The target is a DUF951 domain-containing protein from Chloroflexota.

Target sequence: MTQLDIQVDDVVHLRKQHPCGGWQWRVFRIGADIGIVCLTCHRRLMLPRHKFRKAIKTIEHRRSAQPENGDSLLLSESSTSGNP

Starting antibody Fv, numbered sequentially along each chain: VH: QVQLVQSGAEVKKPGASVKVSCKASGYTFTSYLIHWVRQAPGQGLEWMGYINPGNGNTKYAQNFQDRVTMTRDTSISTAYMELSRLRSDDTAVYYCARLNIPDNEEDKRDYWGQGTTVTVSS VL: DIVMSQSPSSLSASVGDRVTITCKSSQSIYSDLEEENVLAWYQQKPGKSPKLLIYWASTRASGVPDRFSGSGSGTDFTLTISSLQPEDFATYYCQQFLSGITFGQGTKLEIK

Backbone model:
């Protein structure tokens, strides 16, 4: 079994386009179900983990730099995570 | 209050272009698609396409693909639809609309502009 | 690509009547992700912008009276007005939004 490495604020690209025309969703909750919100239309869905795994094409991890020595460039992402 | 306010009526000759504006207020303009829908006199609704104001990406209905351009200016929260090479059968009311229903808003409804009448006559 | 066909094209009914309007899509408009049929119903009165009544085939928009209900799945959908009121005189459109947007041709409802 492959365990998904996901965090709150990760951006996922789904295999199928959402009816609103969007492709990308942000993970807003991780528990028994995975909560995702569409970045195009703000629709929220709670998916069982197996359904979420089947639906995603890619995962983009988002992490904020630690505030101590300025922003970290380790993430090299164009987006920032909301994780404190 | 969410509001979409469109530019005024236009009278055009065949072969000209028209550019209709749609100014959004009462919500974050860049977070929701703006759709364009037209309605010829006595006819039904015809979807023309959408723009994502956040990134400028568009999708056009096949029938308009070669004549429509949708743009936006995020600094004034305004979307634009330009239709070129006008024909008399382009005479219609043109609407902009926010059609997606976000879970984070209390009112679960769509929002439409008041419509812009475009008349194309020789 | 997805064609929406409404019937009837027009009808007349009396206040208090139960009215049913049907809409058929040329292919299934079910979204596996949403687990919903991606269908909306709109009401439009003369000279006015359309107004959303129903989305996800059966969910009423805010402020829509509960006499309006939607049902159906796959390719066959129905809008029902359980007790027609004078203010319900309008043209009604179904709309798919699974892939782009396509409207049905409309059903004009006249009150006797």
């Amino acid at each position: 079994m492959t365990q998904l490495d996901i965090q709150v604020d990760d951006v996922v690209h789904l295999r199928k386009q959402h009816p609103c025309g969007g492709w990308q969703w942000r993970v807003f909750r991780i528990g028994a179900d995975i909560g995702i919100v569409c970045l195009t239309c703000h629709r929220r869905l709670m998916l069982p983990r197996h359904k979420f795994r089947k639906a995603i094409k890619t995962i983009e991890h988002r992490r904020s730099a630690q505030p101590e020595n300025g922003d970290s460039l380790l993430l090299s992402e164009s987006s920032t995570s909301g994780n404190p | 209050q969410v509001q979409l306010v469109q530019s005024g009526a236009e009278v055009k000759k065949p072969g000209a272009s028209v550019k209709v504006s749609c100014k959004a207020s009462g919500y974050t303009f860049t977070s929701y698609l703006i759709h364009w829908v037209r309605q010829a006199p006595g006819q039904g609704l015809e979807w023309m396409g959408y723009i994502n104001p956040g990134n400028g990406n568009t999708k056009y209905a096949q029938n308009f693909q070669d004549r429509v351009t949708m743009t936006r200016d995020t600094s004034i929260s305004t979307a634009y639809m330009e239709l070129s090479r006008l024909r008399s059968d382009d005479t219609a009311v043109y609407y902009c609309a926010r059609l997606n229903i976000p879970d984070n808003e209390e009112d679960k409804r769509d929002y439409w502009g008041q419509g812009t009448t475009v008349t194309v006559s020789s | 690509d997805i064609v929406m066909s409404q019937s009837p094209s027009s009808l007349s009914a009396s206040v208090g009547d139960r009215v049913t309007i049907t809409c058929k899509s040329s292919q299934s408009i079910y979204s596996d992700l949403e687990e919903e049929n991606v269908l909306a119903w709109y009401q439009q009165k003369p000279g006015k912008s359309p107004k959303l009544l129903i989305y996800w085939a059966s969910t009423r928009a805010s402020g829509v009276p509960d006499r309006f209900s939607g049902s159906g799945s796959g390719t066959d959908f129905t809008l029902t007005i359980s007790s027609l009121q004078p203010e319900d005189f309008a043209t009604y459109y179904c709309q798919q939004f699974l892939s782009g947007i396509t409207f049905g041709q409309g059903t004009k409802l006249e009150i006797k």

Every structure and binding outcome here comes from computation, not measurement.

What does swapping light valine 38 to leucine do to predicted affinity, given that the valine rests against target Pro19? It lowers it sharply. The mutant has no reliable bound pose, which suggests little room for a longer side chain. The starting design remains the template, the best design so far, on which the next mutant is built.

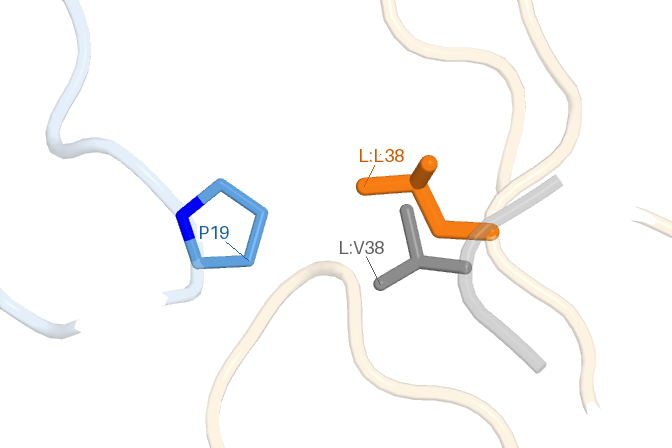
Light valine 38 to leucine beside target Pro19, with the old side chain gray, the new one orange and the target blue. Each close-up shows one of several predicted models, with close polar atoms joined by dashes; the text goes by what most predictions agree on, which may be fewer bonds.

Light Phe97 also lies against target Pro19. What is the expected binding outcome of swapping light phenylalanine 97 to methionine? Probably improved binding, and this mutant becomes the template. Methionine only grazes target Pro19 and Cys20, and heavy Asn100 loses its packing against target Cys41. The contacts do not explain the gain, though a flexible chain may fit more easily than a ring.

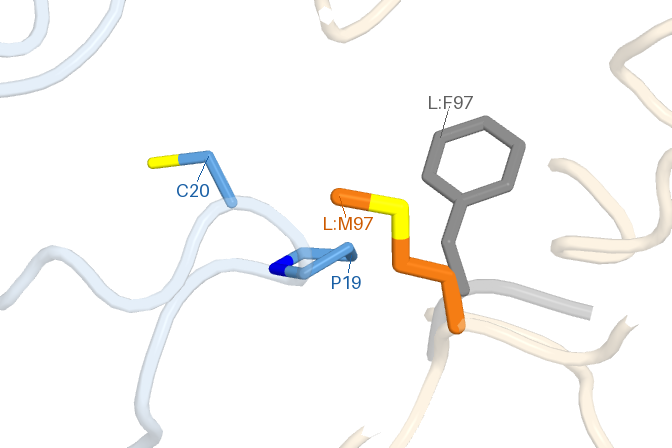
Light phenylalanine 97 to methionine, with target Pro19 and Cys20.

Light Glu34 hydrogen-bonds to target His18, forms a salt bridge with Arg43 and lies against Arg43 and Leu45. Is swapping light glutamate 34 to methionine harmful or helpful? Very harmful, by the prediction. No dependable pose emerges, probably because methionine cannot replace the carboxylate's charge and hydrogen bonding.

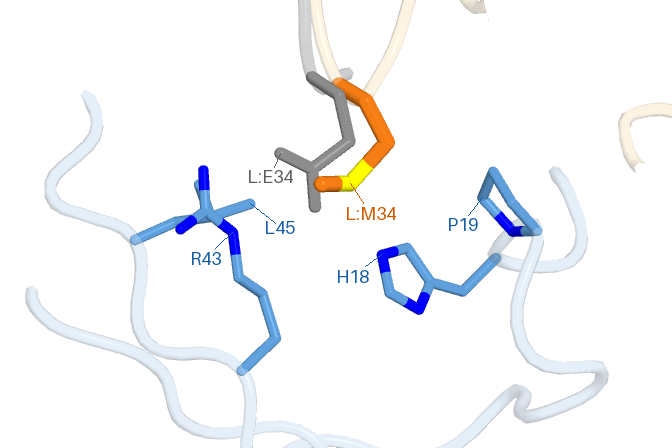
Light glutamate 34 to methionine, laid onto the template's pose, with target His18, Arg43 and Leu45.

Light Leu33 nestles among target Leu14, Trp25, Leu45 and Leu47. What does swapping light leucine 33 to arginine do to modelled affinity? It lowers it greatly. The antibody cannot be placed with confidence, likely because burying a charge in this hydrophobic patch is costly.

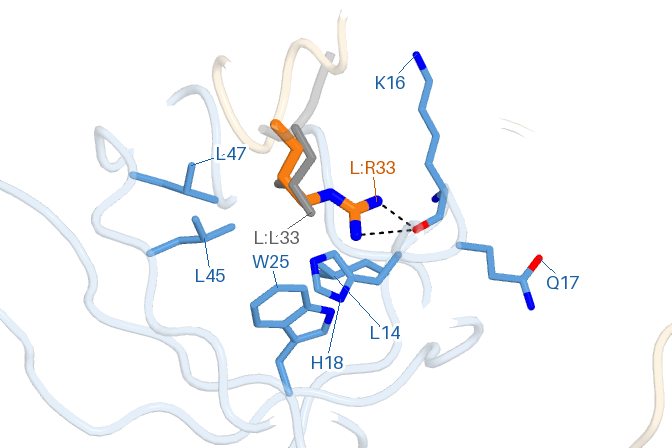
Light leucine 33 to arginine, with target Leu14, Trp25, Leu45 and Leu47.

Heavy Ser31 touches target His42 and makes a backbone hydrogen bond to it, while light Glu34 engages target His18, Arg43 and Leu45. What is the expected outcome of swapping heavy serine 31 to glycine together with light glutamate 34 to aspartate? Probably improved binding, and both swaps enter the template. The glycine keeps the backbone bond but not the packing. The aspartate keeps the hydrogen bond and salt bridge while letting go of Leu45, and light Trp56 gains contact with target Arg43. A shorter acid may fit better, but neither swap can be credited alone.

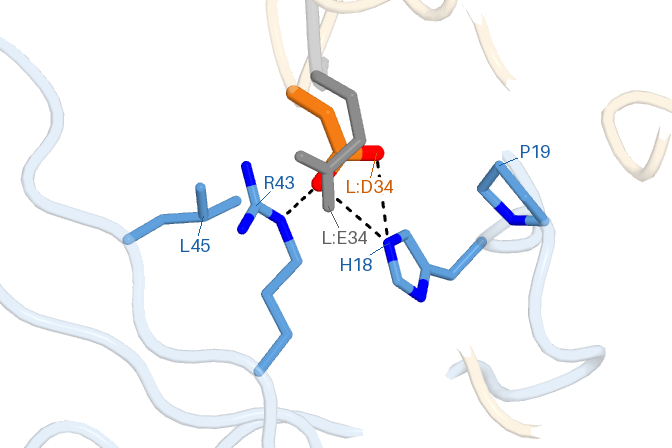
Light glutamate 34 to aspartate, with target His18, Arg43 and Leu45.

Light Leu33 still occupies its hydrophobic patch and now makes a backbone hydrogen bond to target Lys51. Is swapping light leucine 33 to phenylalanine harmful or helpful to predicted binding? Very harmful, apparently. No convincing pose is found. Hydrophobicity alone seems insufficient, and the ring may be too large or too flat.

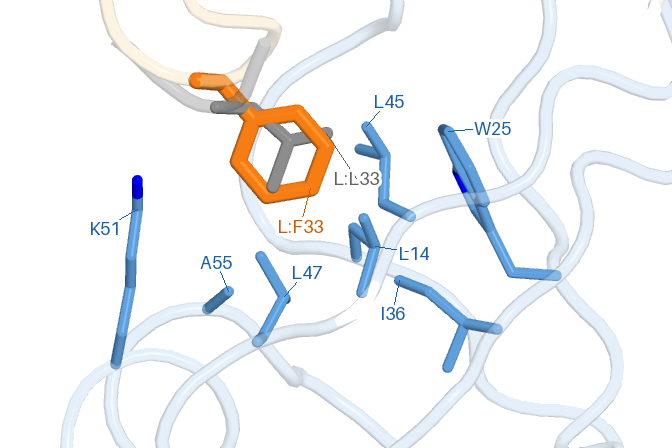
Light leucine 33 to phenylalanine, with target Leu14, Trp25, Leu45, Leu47 and Lys51.

In the current template, heavy Asn100 leans on target Cys41. What does swapping heavy asparagine 100 to alanine do to computed affinity? It lowers it. Alanine makes no lasting contact with the target, presumably being too short, and closer packing of light Met97 against target Pro19 does not appear to compensate.

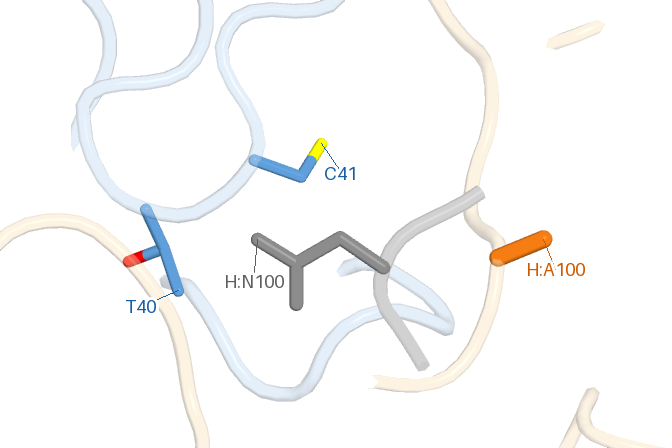
Heavy asparagine 100 to alanine, with target Thr40 and Cys41.

What binding outcome is expected from swapping light valine 38 to tyrosine, where the valine meets target Pro19? Probably much diminished binding. Tyrosine keeps that contact and adds a hydrogen bond to target His18, while heavy Asp103 gains one to the backbone of target Arg44. However, light Asp34 trades packing against target Arg43 for Leu45, so the bulky ring may disturb its neighbors.

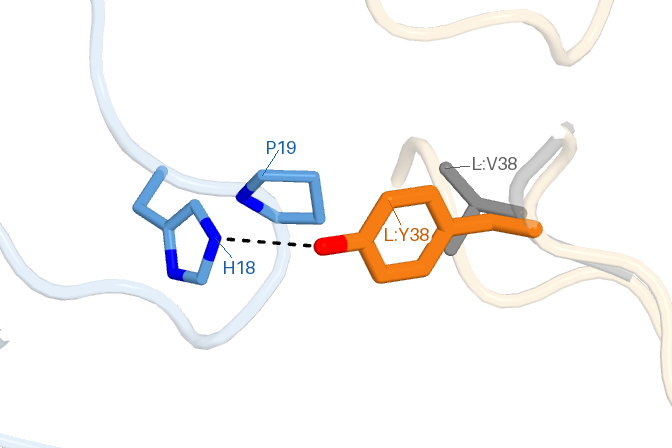
Light valine 38 to tyrosine, with target His18 and Pro19.

Is swapping heavy asparagine 100 to glutamate, at its contact with target Cys41, harmful or helpful? Very harmful, as modelled. Glutamate still touches Cys41, but the pose shifts. Heavy Asp103 gains a hydrogen bond to the backbone of target Arg44, while heavy Tyr50 loses one to target Gln17 and light Asp34 loses its packing against target Arg43. The extra length or charge may be hard to accommodate.

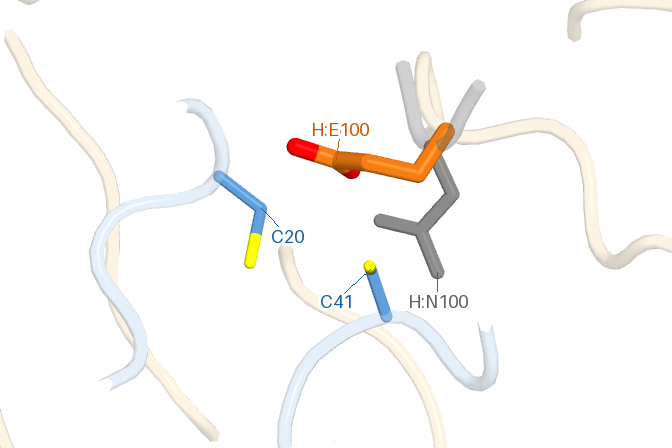
Heavy asparagine 100 to glutamate, with the template laid onto the mutant's pose beside target Cys20 and Cys41.

Light Leu33 sits against target Leu14, Trp25, Leu45 and Leu47. What does swapping light leucine 33 to lysine do to predicted affinity? It lowers it steeply, leaving no trustworthy pose. Like arginine, lysine probably brings a charge where the target offers a nonpolar surface.

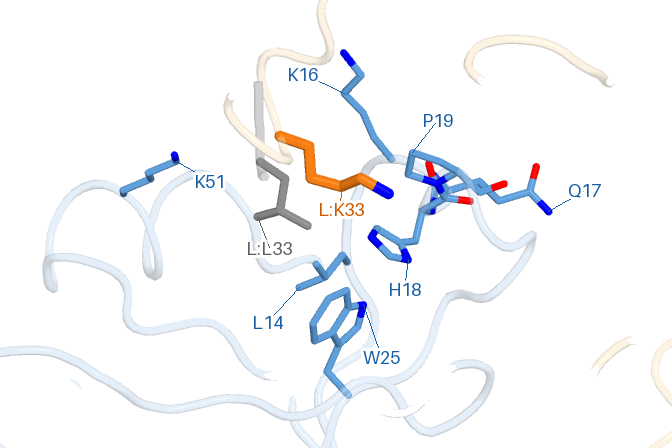
Light leucine 33 to lysine, laid onto the template's pose, with target Leu14, Lys16, Trp25 and Lys51.

Light Met97 just brushes target Pro19 and Cys20. What is the expected outcome of swapping light methionine 97 to isoleucine? Probably much weaker binding. Isoleucine brushes only Pro19, and heavy Asp103 gains contact with target Arg43. These small changes do not explain the drop, though branching near the backbone may crowd the loop.

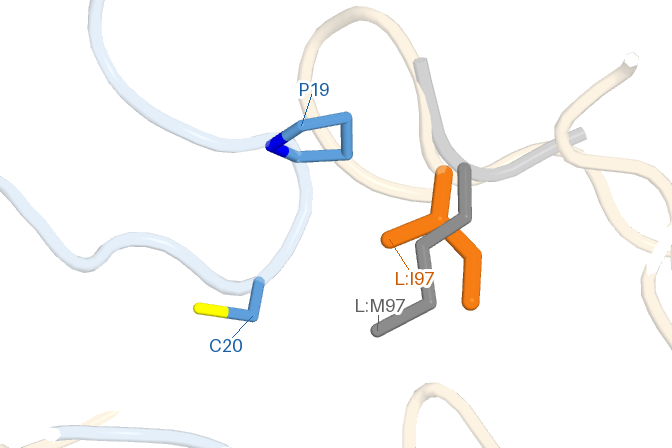
Light methionine 97 to isoleucine, with target Pro19 and Cys20.

Light Val38 still rests on target Pro19. Is swapping light valine 38 to leucine harmful or helpful in the present template? Very harmful again, according to the prediction. With no reliable pose here either, the likely obstacle remains a lack of space.

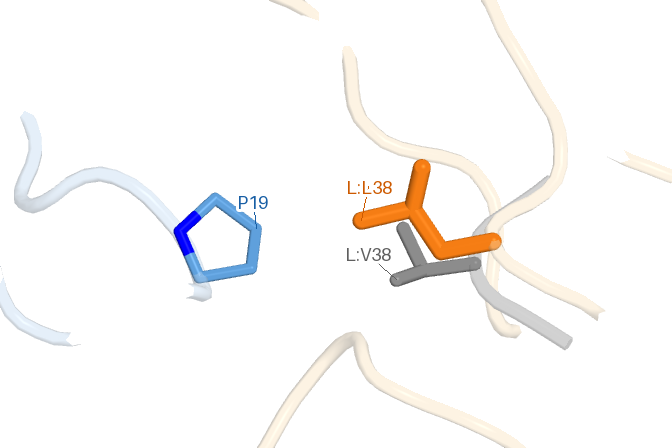
Light valine 38 to leucine, with target Pro19.

Heavy Pro102 has no consistent contact with the target. What does swapping heavy proline 102 to phenylalanine do to modelled affinity? It raises it greatly, and this mutant becomes the template. The ring lies against target His18, Pro19, Cys20, Cys41 and Arg43. Heavy Asn100 and Asn104 also gain hydrogen bonds to the target backbone, at Cys41 and Arg44 respectively. The ring probably fills unused space, and removing proline may let this third heavy-chain binding loop settle closer.

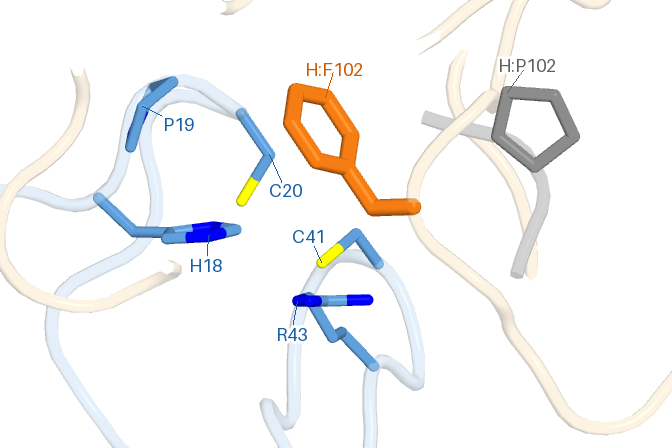
Heavy proline 102 to phenylalanine, with target His18, Pro19, Cys20, Cys41 and Arg43.

Light Ile101 makes no lasting contact with the target. What is the expected outcome of swapping light isoleucine 101 to arginine? Probably about the same binding, so the template stays. Arginine hydrogen-bonds to the backbone of target Pro19, but heavy Asn100 loses its packing against target Cys41, and the two effects may cancel.

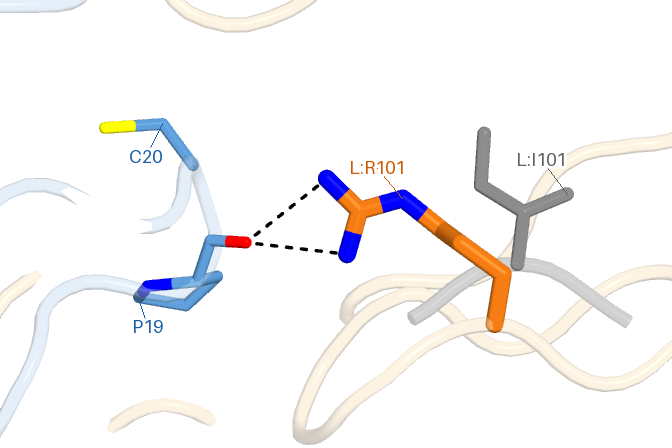
Light isoleucine 101 to arginine, with target Pro19 and Cys20.

Light Asp34 bonds with target His18 and Arg43, while light Met97 skims target Pro19. Is swapping light aspartate 34 to isoleucine along with light methionine 97 to valine harmful or helpful to predicted binding? Very harmful, apparently, with no credible pose. Losing the acid and adding a branch at position 97 both echo earlier setbacks, but their effects cannot be separated here.

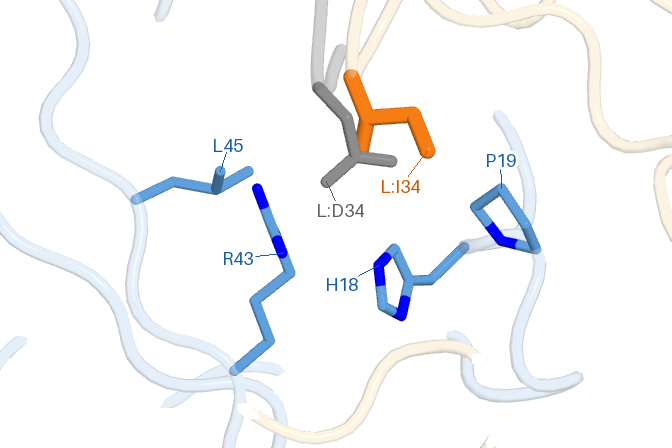
Light aspartate 34 to isoleucine, with target His18, Arg43 and Leu45.

Light Leu98 makes only glancing contact with target Pro19. What does swapping light leucine 98 to arginine do to computed affinity? It leaves it roughly unchanged, and the swap is not kept. Arginine's contact is just as faint, suggesting that this side chain contributes little.

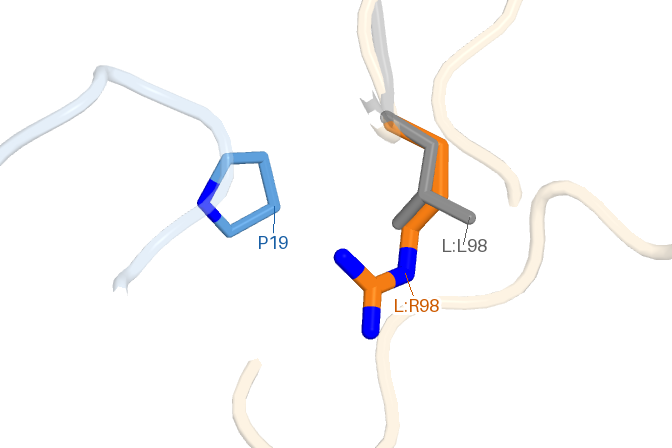
Light leucine 98 to arginine, with target Pro19.

Heavy Asn100 now both touches target Cys41 and hydrogen-bonds to its backbone. What is the expected outcome of swapping heavy asparagine 100 to glutamate in this template? Probably much diminished binding. This time no dependable pose is found. Glutamate is longer, charged and lacks the amide's hydrogen-bond donor, any of which could spoil the fit.

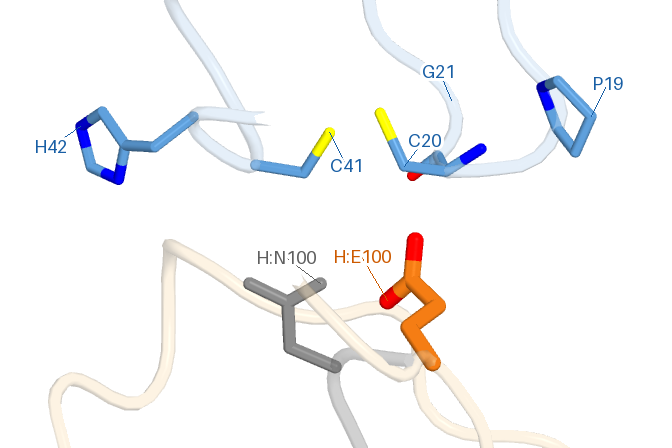
Heavy asparagine 100 to glutamate, with target Cys20, Cys41 and His42.

The best design overall carries heavy serine 31 to glycine, heavy proline 102 to phenylalanine, light glutamate 34 to aspartate and light phenylalanine 97 to methionine. It is predicted to bind far better than the start, with a confidently modelled interface.

Its sequence: VH: QVQLVQSGAEVKKPGASVKVSCKASGYTFTGYLIHWVRQAPGQGLEWMGYINPGNGNTKYAQNFQDRVTMTRDTSISTAYMELSRLRSDDTAVYYCARLNIFDNEEDKRDYWGQGTTVTVSS VL: DIVMSQSPSSLSASVGDRVTITCKSSQSIYSDLDEENVLAWYQQKPGKSPKLLIYWASTRASGVPDRFSGSGSGTDFTLTISSLQPEDFATYYCQQMLSGITFGQGTKLEIK

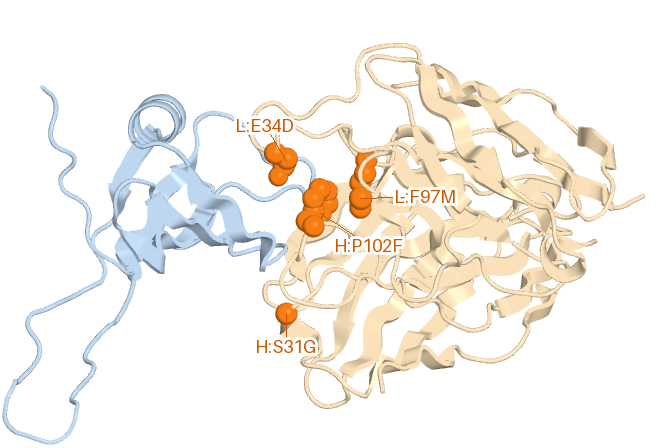
The whole final complex, with the target pale blue, the antibody pale orange and the side chains that differ from the start as orange spheres.

Against this target, the predictions favor an aromatic ring at heavy 102, covering the surface around target Pro19, Cys20 and Cys41. They favor leucine at light 33, against target Trp25, Leu45 and Leu47, and an acid at light 34 to pair with target His18 and Arg43. Aspartate does best there, though it is tested only alongside heavy Gly31.

Around these anchors, they favor a compact valine at light 38, a flexible methionine at light 97 and asparagine's neutral amide at heavy 100. Light Asp32 and Glu35 form modelled salt bridges with target Lys16 and Lys51, but no swap tests their worth. Light 98 and 101 each accept arginine without clear benefit.

The predictions argue against a positive charge or a ring at light 33, losing the acid at light 34, extra bulk at light 38, branching near the backbone at light 97, and either alanine or glutamate at heavy 100.